User: A tryptophan sits on a strand of my target, at a site that mixes hydrophobic and charged side chains. The protein is ribosomal protein S18-alanine N-acetyltransferase from Sporomusaceae, and the design is an 80-residue helical minibinder.

Target: MTVFRKLQHSDLDVVDVINQASFSAPWSKGTMIMELNNPVTCYLALELDGVVIAYAGAWVILDEAHVTNVAVAPEFRRRGYGAQLVAVLKKNCYERGARRMTLEVRRSNVAALRVYEAQGFYQDGVRKGYYSDNGEDALILWNELERGMEDEGTTGTADTGLGNQL

Starting binder: MSPRQRRLLRYVEKHIEIVEGVAKLYDKGSRQYKMFMELLVKLRAIRFVAKNGDLSDAEVRAYYAQVNEIRDDVVAIMKQ

The two are predicted to dock like this:
Amino acid sequence: MTVFRKLQHSDLDVVDVINQASFSAPWSKGTMIMELNNPVTCYLALELDGVVIAYAGAWVILDEAHVTNVAVAPEFRRRGYGAQLVAVLKKNCYERGARRMTLEVRRSNVAALRVYEAQGFYQDGVRKGYYSDNGEDALILWNELERGMEDEGTTGTADTGLGNQL
Amino acid sequence: MSPRQRRLLRYVEKHIEIVEGVAKLYDKGSRQYKMFMELLVKLRAIRFVAKNGDLSDAEVRAYYAQVNEIRDDVVAIMKQ
């Protein structure tokens, strides 16, 4: 049974494991503690049978949500969990006052791009040489958030944010 | 005041609260903290005008644009 809920400090050991499996330069657990204490953040966890398998978060700054991380544990990727996680994140950020959402994604990450396009994201820019590991460009995607998103609080989803773990 | 001006006032007041909250995460001697304080001065000036002035619709739109530019600056500072 999948459950979407607010990410809590008690989740951060599992989040650290997911981050190390997901990103080349993952945020430390100390950074994640500071993120959960930050008043502008909106973080959620996905549980499968009581185990956290994914999380996502954003900064809600005025009327914009800026996605920080979306990560699904490797063995659960490509099963739709990321798309649902993004859908719930959009709803939660809208409730926090966001009317637009943006993220960066690697140009080469075709799987993530397809998921974001299905979620209503469109490309509005490029940041050249954004990723320091290989000099790859980031595509800048935007989504116009709307009231009335469906009630989908129990369905699992896989995906990415600052990293490309779709 | 007009309904549009009242909405602008609430919008700027919400953004002041957000910037005040974010600034607290930074060391008071840091460059980022100083930049947030400069943005707060601008937001507080807009709040004063929205609260005490009699703004045309065009002026309300212009102030929304200024508040949205400040939002962009807040995000840019946080990404440093």

How should I read the answers about each mutant?

Expert: All structures and shifts in binding here are computed, with none measured. Each mutant is made from the best design so far and compared with it.

User: What does V41K do, in the binder's second helix?

Expert: It is predicted to be helpful, and it is kept. The starting binder has no reliable placement on the target, whereas this mutant has one. Yet binder K41 makes no lasting contact with the target, so the contacts don't explain the gain.

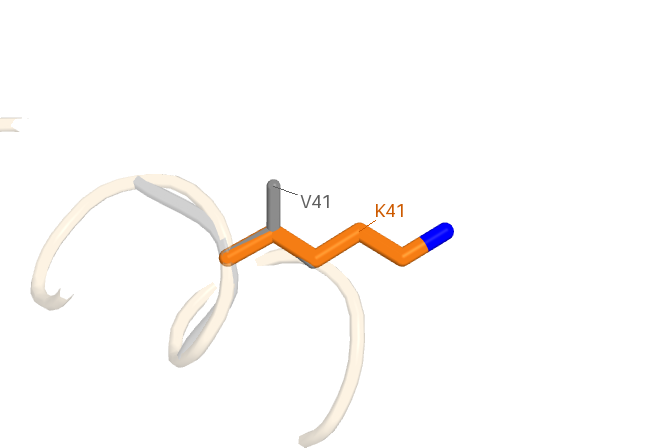
V41K, with the old binder laid onto the new pose, the old side chain gray and the new one orange; target residues, blue in close-ups, are too distant to appear here. Only one of the repeated predictions is pictured each time, with dashes for its possible hydrogen bonds; the text goes by what most predictions agree on, which may be fewer bonds.

User: And M78Q, in the third helix?

Expert: Computed binding goes down, so methionine stays. Binder M78 rests against the target's tryptophan, W59, and with glutamine the binder's placement becomes uncertain. The side chains are similar in length, which suggests that a polar amide is a poor substitute for methionine's greasy surface beside this ring.

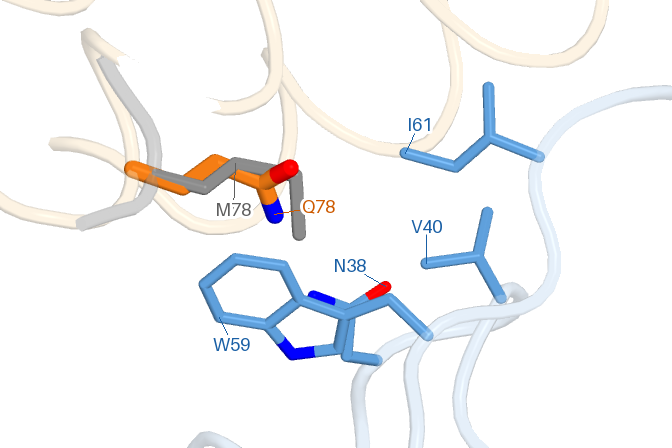
M78Q laid onto the earlier design's pose, with target N38, V40, W59 and I61.

User: How does I18L fare, in the first helix?

Expert: The modelled interface deteriorates, and the edit is dropped. Binder I18 nestles against target I61 and L62, while the leucine mutant finds no dependable pose. Both are hydrophobic and equal in size, so the position of the branch probably matters to the fit.

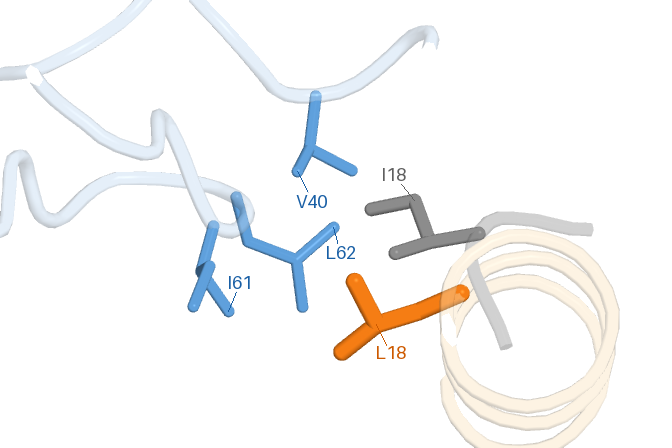
I18L, with target V40, I61 and L62.

User: What about K79M, near the end of the third helix?

Expert: It is predicted to be very harmful, so lysine remains. Binder K79 lies against target W59 and forms a salt bridge with target E104, though the target's positive R127 is also close. Methionine keeps a long chain but has no charge, and no clear pose emerges. Losing the salt bridge plausibly outweighs any relief from repulsion.

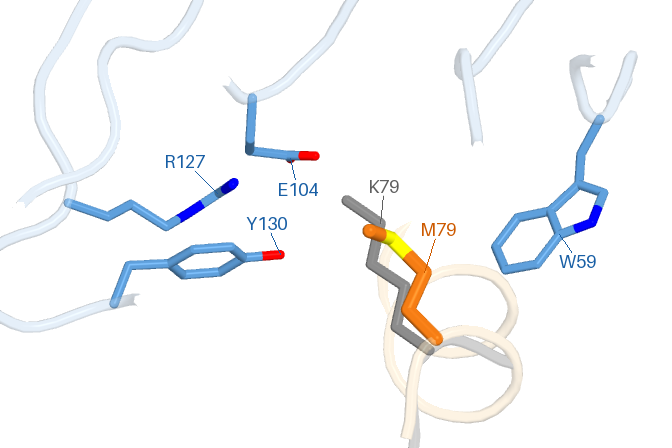
K79M laid onto the earlier design's pose, with target W59, E104, R127 and Y130.

User: What happens with L25V, in the first helix?

Expert: Computed binding goes up, making this the best design so far. Binder L25 touches target N37 and N38; valine keeps only the N38 contact, while binder M78 gains one with target V40. The shorter side chain may let the binder settle more snugly elsewhere.

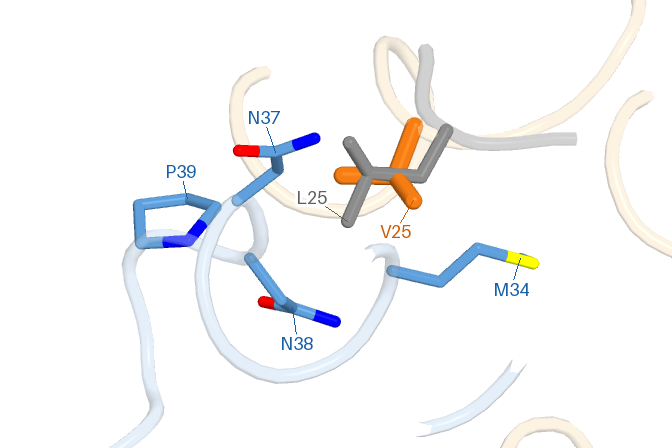
L25V, with target M34, N37, N38 and P39.

User: And V74K, in the third helix?

Expert: This is predicted to diminish binding greatly, and valine stays. Binder V74 only grazes target I61, yet lysine leaves the binder without a settled placement. A long, charged side chain may be hard to accommodate beside that hydrophobic residue, even where the original contact is light.

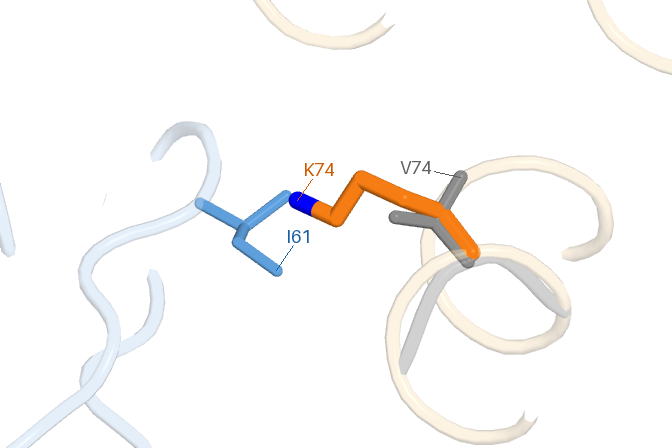
V74K laid onto the earlier design's pose, with target I61.

User: What does K14Y do, in the first helix?

Expert: The modelled interface deteriorates sharply, so the edit is discarded. Binder K14 leans on target L62, presumably through the hydrocarbon part of its chain. With tyrosine the pose is uncertain, perhaps because a rigid ring cannot follow the same path as a flexible lysine.

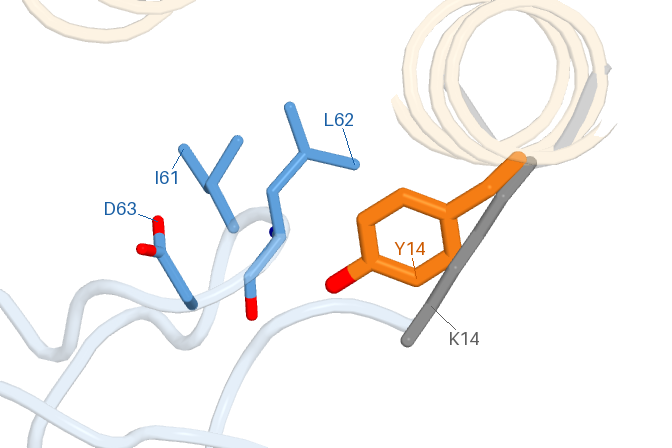
K14Y laid onto the earlier design's pose, with target I61, L62 and D63.

User: Suppose A45R, in the second helix, comes together with K79R?

Expert: The pair is predicted to be harmful, and neither edit is kept. Binder position 45 has no stable target contact before or after. Binder R79 retains the contact with target W59 and the bridge to E104, and is no longer close to target R127. Those contacts don't account for the loss, and either edit could be responsible.

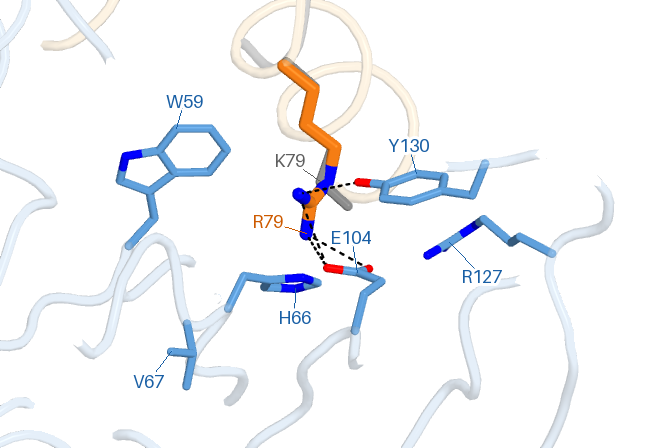
K79R, with target W59, H66, V67, E104, R127 and Y130.

User: How about K79I?

Expert: Computed binding goes down steeply, and lysine again stays. Where binder K79 meets target W59 and E104, the isoleucine mutant has no trustworthy pose. As with methionine, hydrophobicity alone seems unable to replace a long side chain with a positive tip.

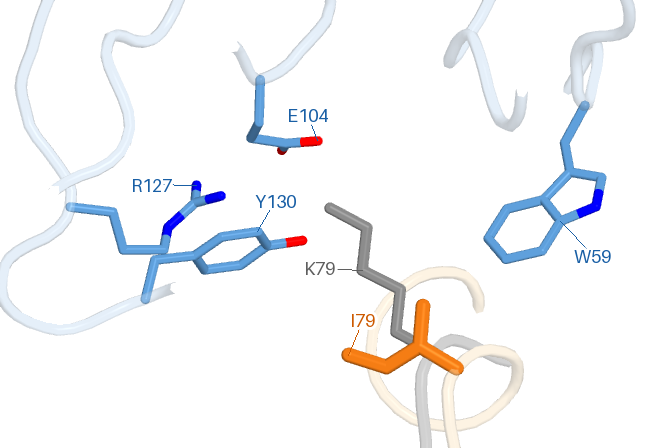
K79I laid onto the earlier design's pose, with target W59, E104, R127 and Y130.

User: What of V22M in the first helix, with V75Q in the third?

Expert: Together they are predicted to be very harmful, and both are dropped. Binder V22 sits against target V40, and binder V75 against target W59 and H66; the mutant cannot be placed reliably. Extra length at 22 or polarity at 75 could disturb those contacts, but this mutant cannot separate the two.

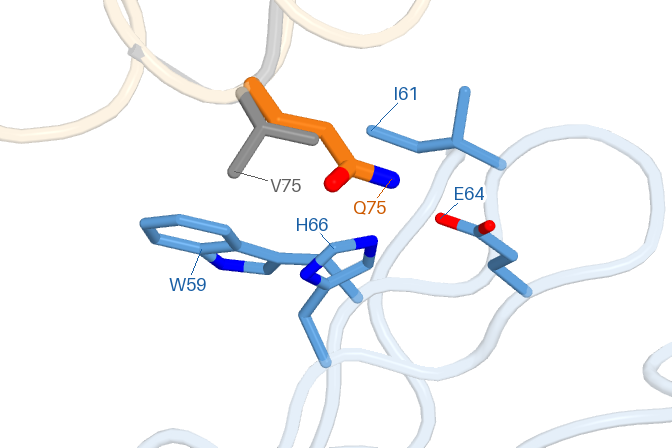
V75Q laid onto the earlier design's pose, with target W59, I61, E64 and H66.

User: And V22M alone?

Expert: It is predicted to diminish binding severely, so valine remains. The fit of binder V22 against target V40 gives way to an uncertain pose, suggesting room for only a compact side chain. Since this edit suffices for a large loss, the effect of V75Q remains unknown.

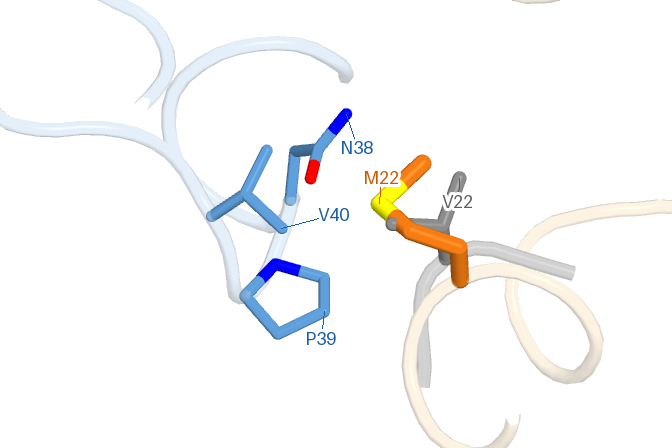
V22M, with target N38, P39 and V40.

User: What does V25W do?

Expert: The modelled interface deteriorates badly, and the edit is set aside. Binder V25 touches N38 in a target loop, whereas tryptophan yields no convincing placement. Its bulk probably crowds the loop, in keeping with valine's advantage over leucine.

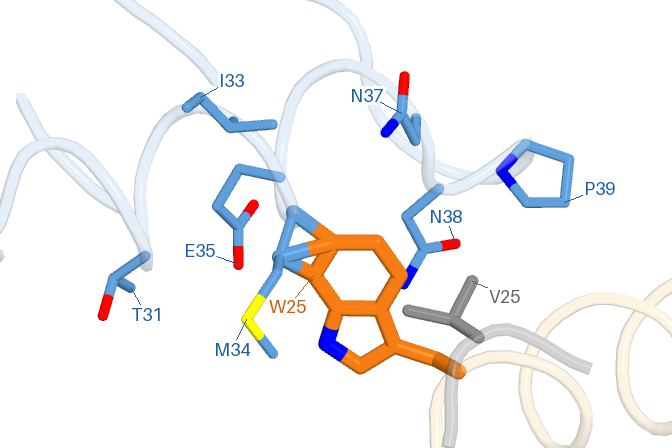
V25W, with target T31, I33, M34, E35, N37, N38 and P39.

User: How do H15L in the first helix and A76E in the third fare together?

Expert: They are predicted to boost binding greatly, and both enter the best design so far. Binder L15 touches target L62 as histidine does, but offers a wholly nonpolar side chain. Binder A76 has no regular partner, while glutamate there forms a salt bridge with target R127. Both changes make chemical sense, though neither can take the credit alone.

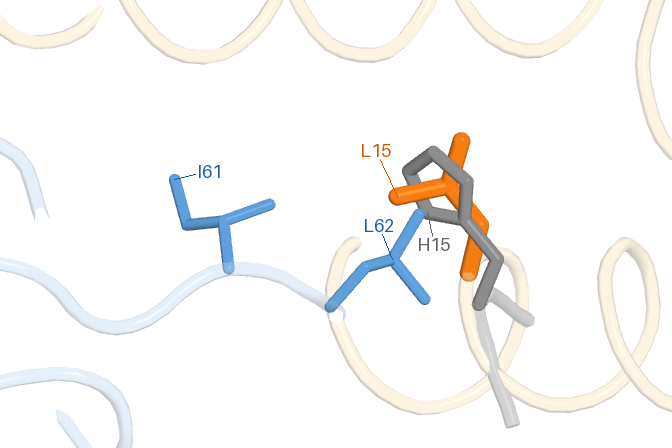
H15L, with target I61 and L62.

User: What about L15H with V25G?

Expert: Computed binding goes down a long way, so both edits are rejected. Binder position 15 still meets target L62. Binder V25, which by now touches target M34 as well as N38, loses both as glycine, and neighbouring binder Y26 loses its contact with target M34. Removing the side chain may also loosen the helix end, but the return to histidine could share the blame.

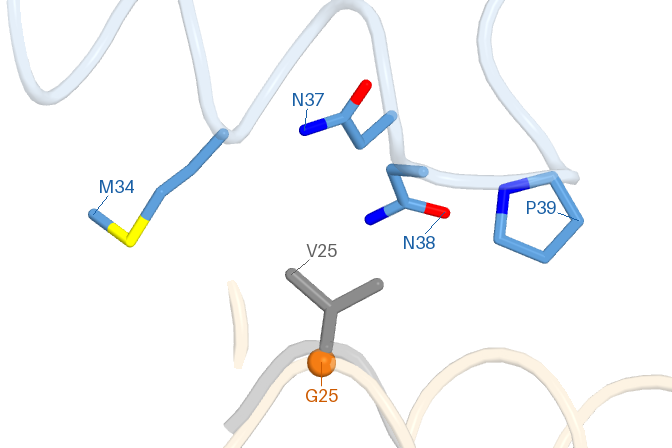
V25G, with target M34, N37, N38 and P39.

User: And Y11R, in the first helix?

Expert: The modelled interface improves, and the edit is carried forward. Binder Y11 rests on target L62; arginine preserves that contact and adds a salt bridge to target D63. It likely suits this loop because its chain can cover the leucine while its tip pairs with the adjacent acid.

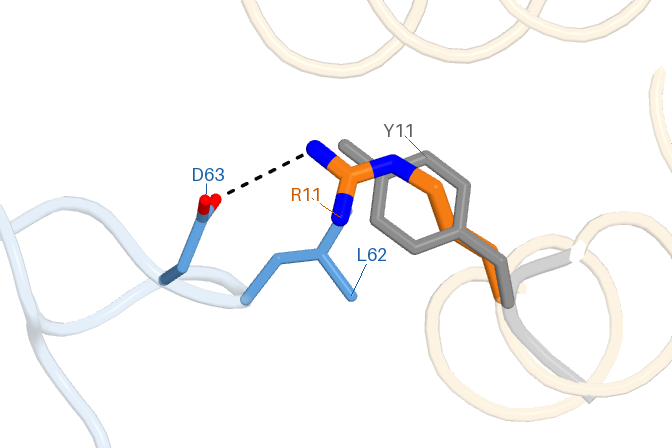
Y11R, with target L62 and D63.

User: What happens with K28E, in the loop after the first helix?

Expert: It is predicted to be harmless, with binding about unchanged, and the best design so far keeps lysine. Neither side chain engages the target consistently, which probably explains why reversing the charge matters so little.

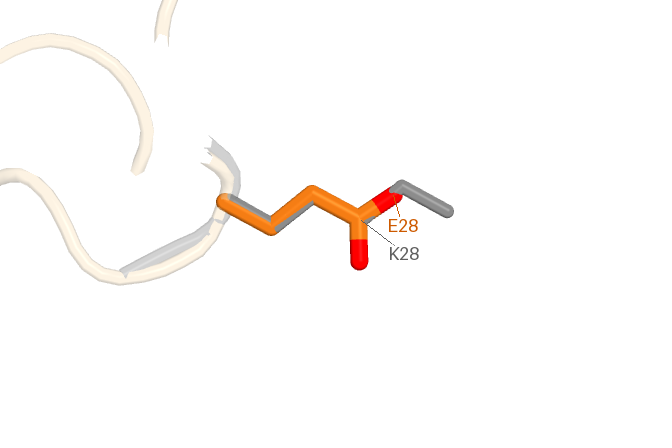
K28E, with no target residue near enough to be drawn.

User: How does L15N fare?

Expert: It is predicted to diminish binding, so leucine stays. Either residue at binder position 15 touches target L62, but asparagine's polar amide is presumably a poorer match for it. This supports a hydrophobic residue here, without settling how much H15L contributes to the earlier paired gain.

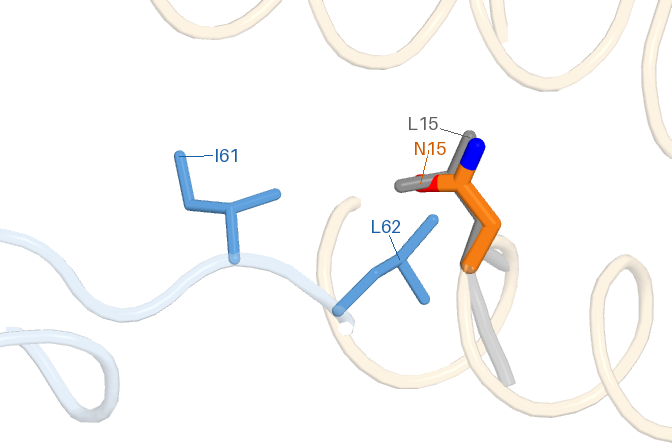
L15N, with target I61 and L62.

User: What does M78W do?

Expert: Computed binding goes down sharply, and methionine is retained. Binder M78 touches target V40 and W59. Tryptophan keeps those, reaches target N38 and E35, and hydrogen bonds to the latter, while binder I18 gains contact with target V40. The added contacts don't explain the loss, though the large ring might strain the fit.

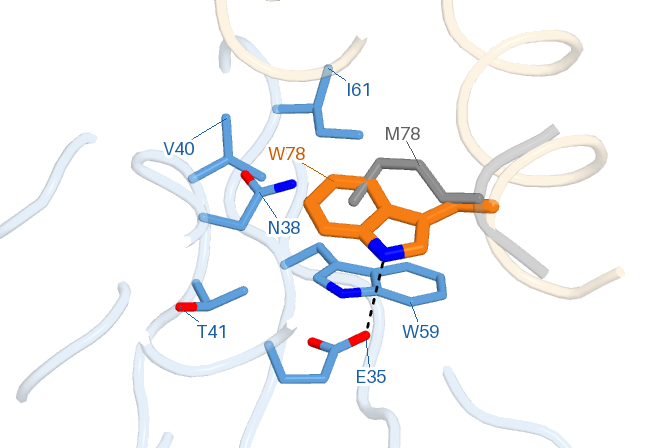
M78W, with target E35, N38, V40, T41, W59 and I61.

User: Which design comes out best overall?

Expert: The one carrying Y11R, H15L, L25V, V41K and A76E. Its predicted binding is far better than the starting binder's, and its interface is modelled with confidence.

Final binder: MSPRQRRLLRRVEKLIEIVEGVAKVYDKGSRQYKMFMELLKKLRAIRFVAKNGDLSDAEVRAYYAQVNEIRDDVVEIMKQ

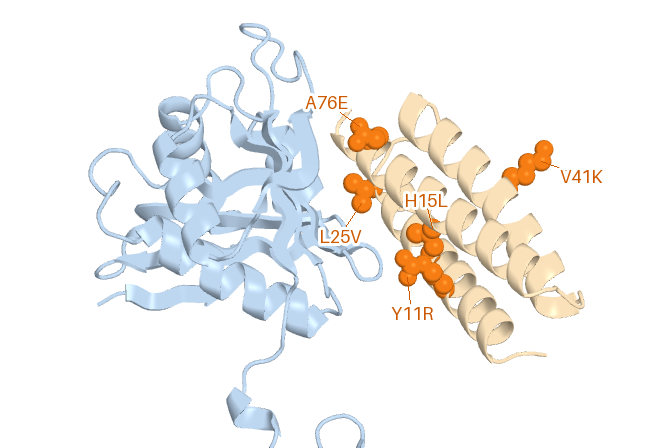
The whole final complex, with the target pale blue, the binder pale orange and the side chains that differ from the start as orange spheres.

User: So what does this target want from a binder?

Expert: The predictions favor closely fitted hydrophobic contacts flanked by complementary charges, mostly from the first and third helices. On the first, binder L15 and the flexible K14 cover target L62, and the branched I18 meets target I61 and L62. Compact valines suit binder position 22, against target V40, and position 25, against target M34 and N38. On the third, binder M78 supplies a flexible nonpolar chain for target V40 and W59.

For charges, they favor binder R11 opposite target D63, and binder K79 lying against target W59 and pairing with E104. Binder E76 bridges to target R127 and binder V75 touches target W59 and H66, though neither position is edited alone. Binder R71 bridges to target D63 and E64, but is never varied.

The predictions argue against uncharged replacements at binder position 79, polar amides at 15 or 78, lysine at 74, tyrosine at 14 and even leucine at 18. Glycine at 25 is suspect too. They also disfavor extra bulk at 22, 25 and 78, even when a larger side chain touches more of the target.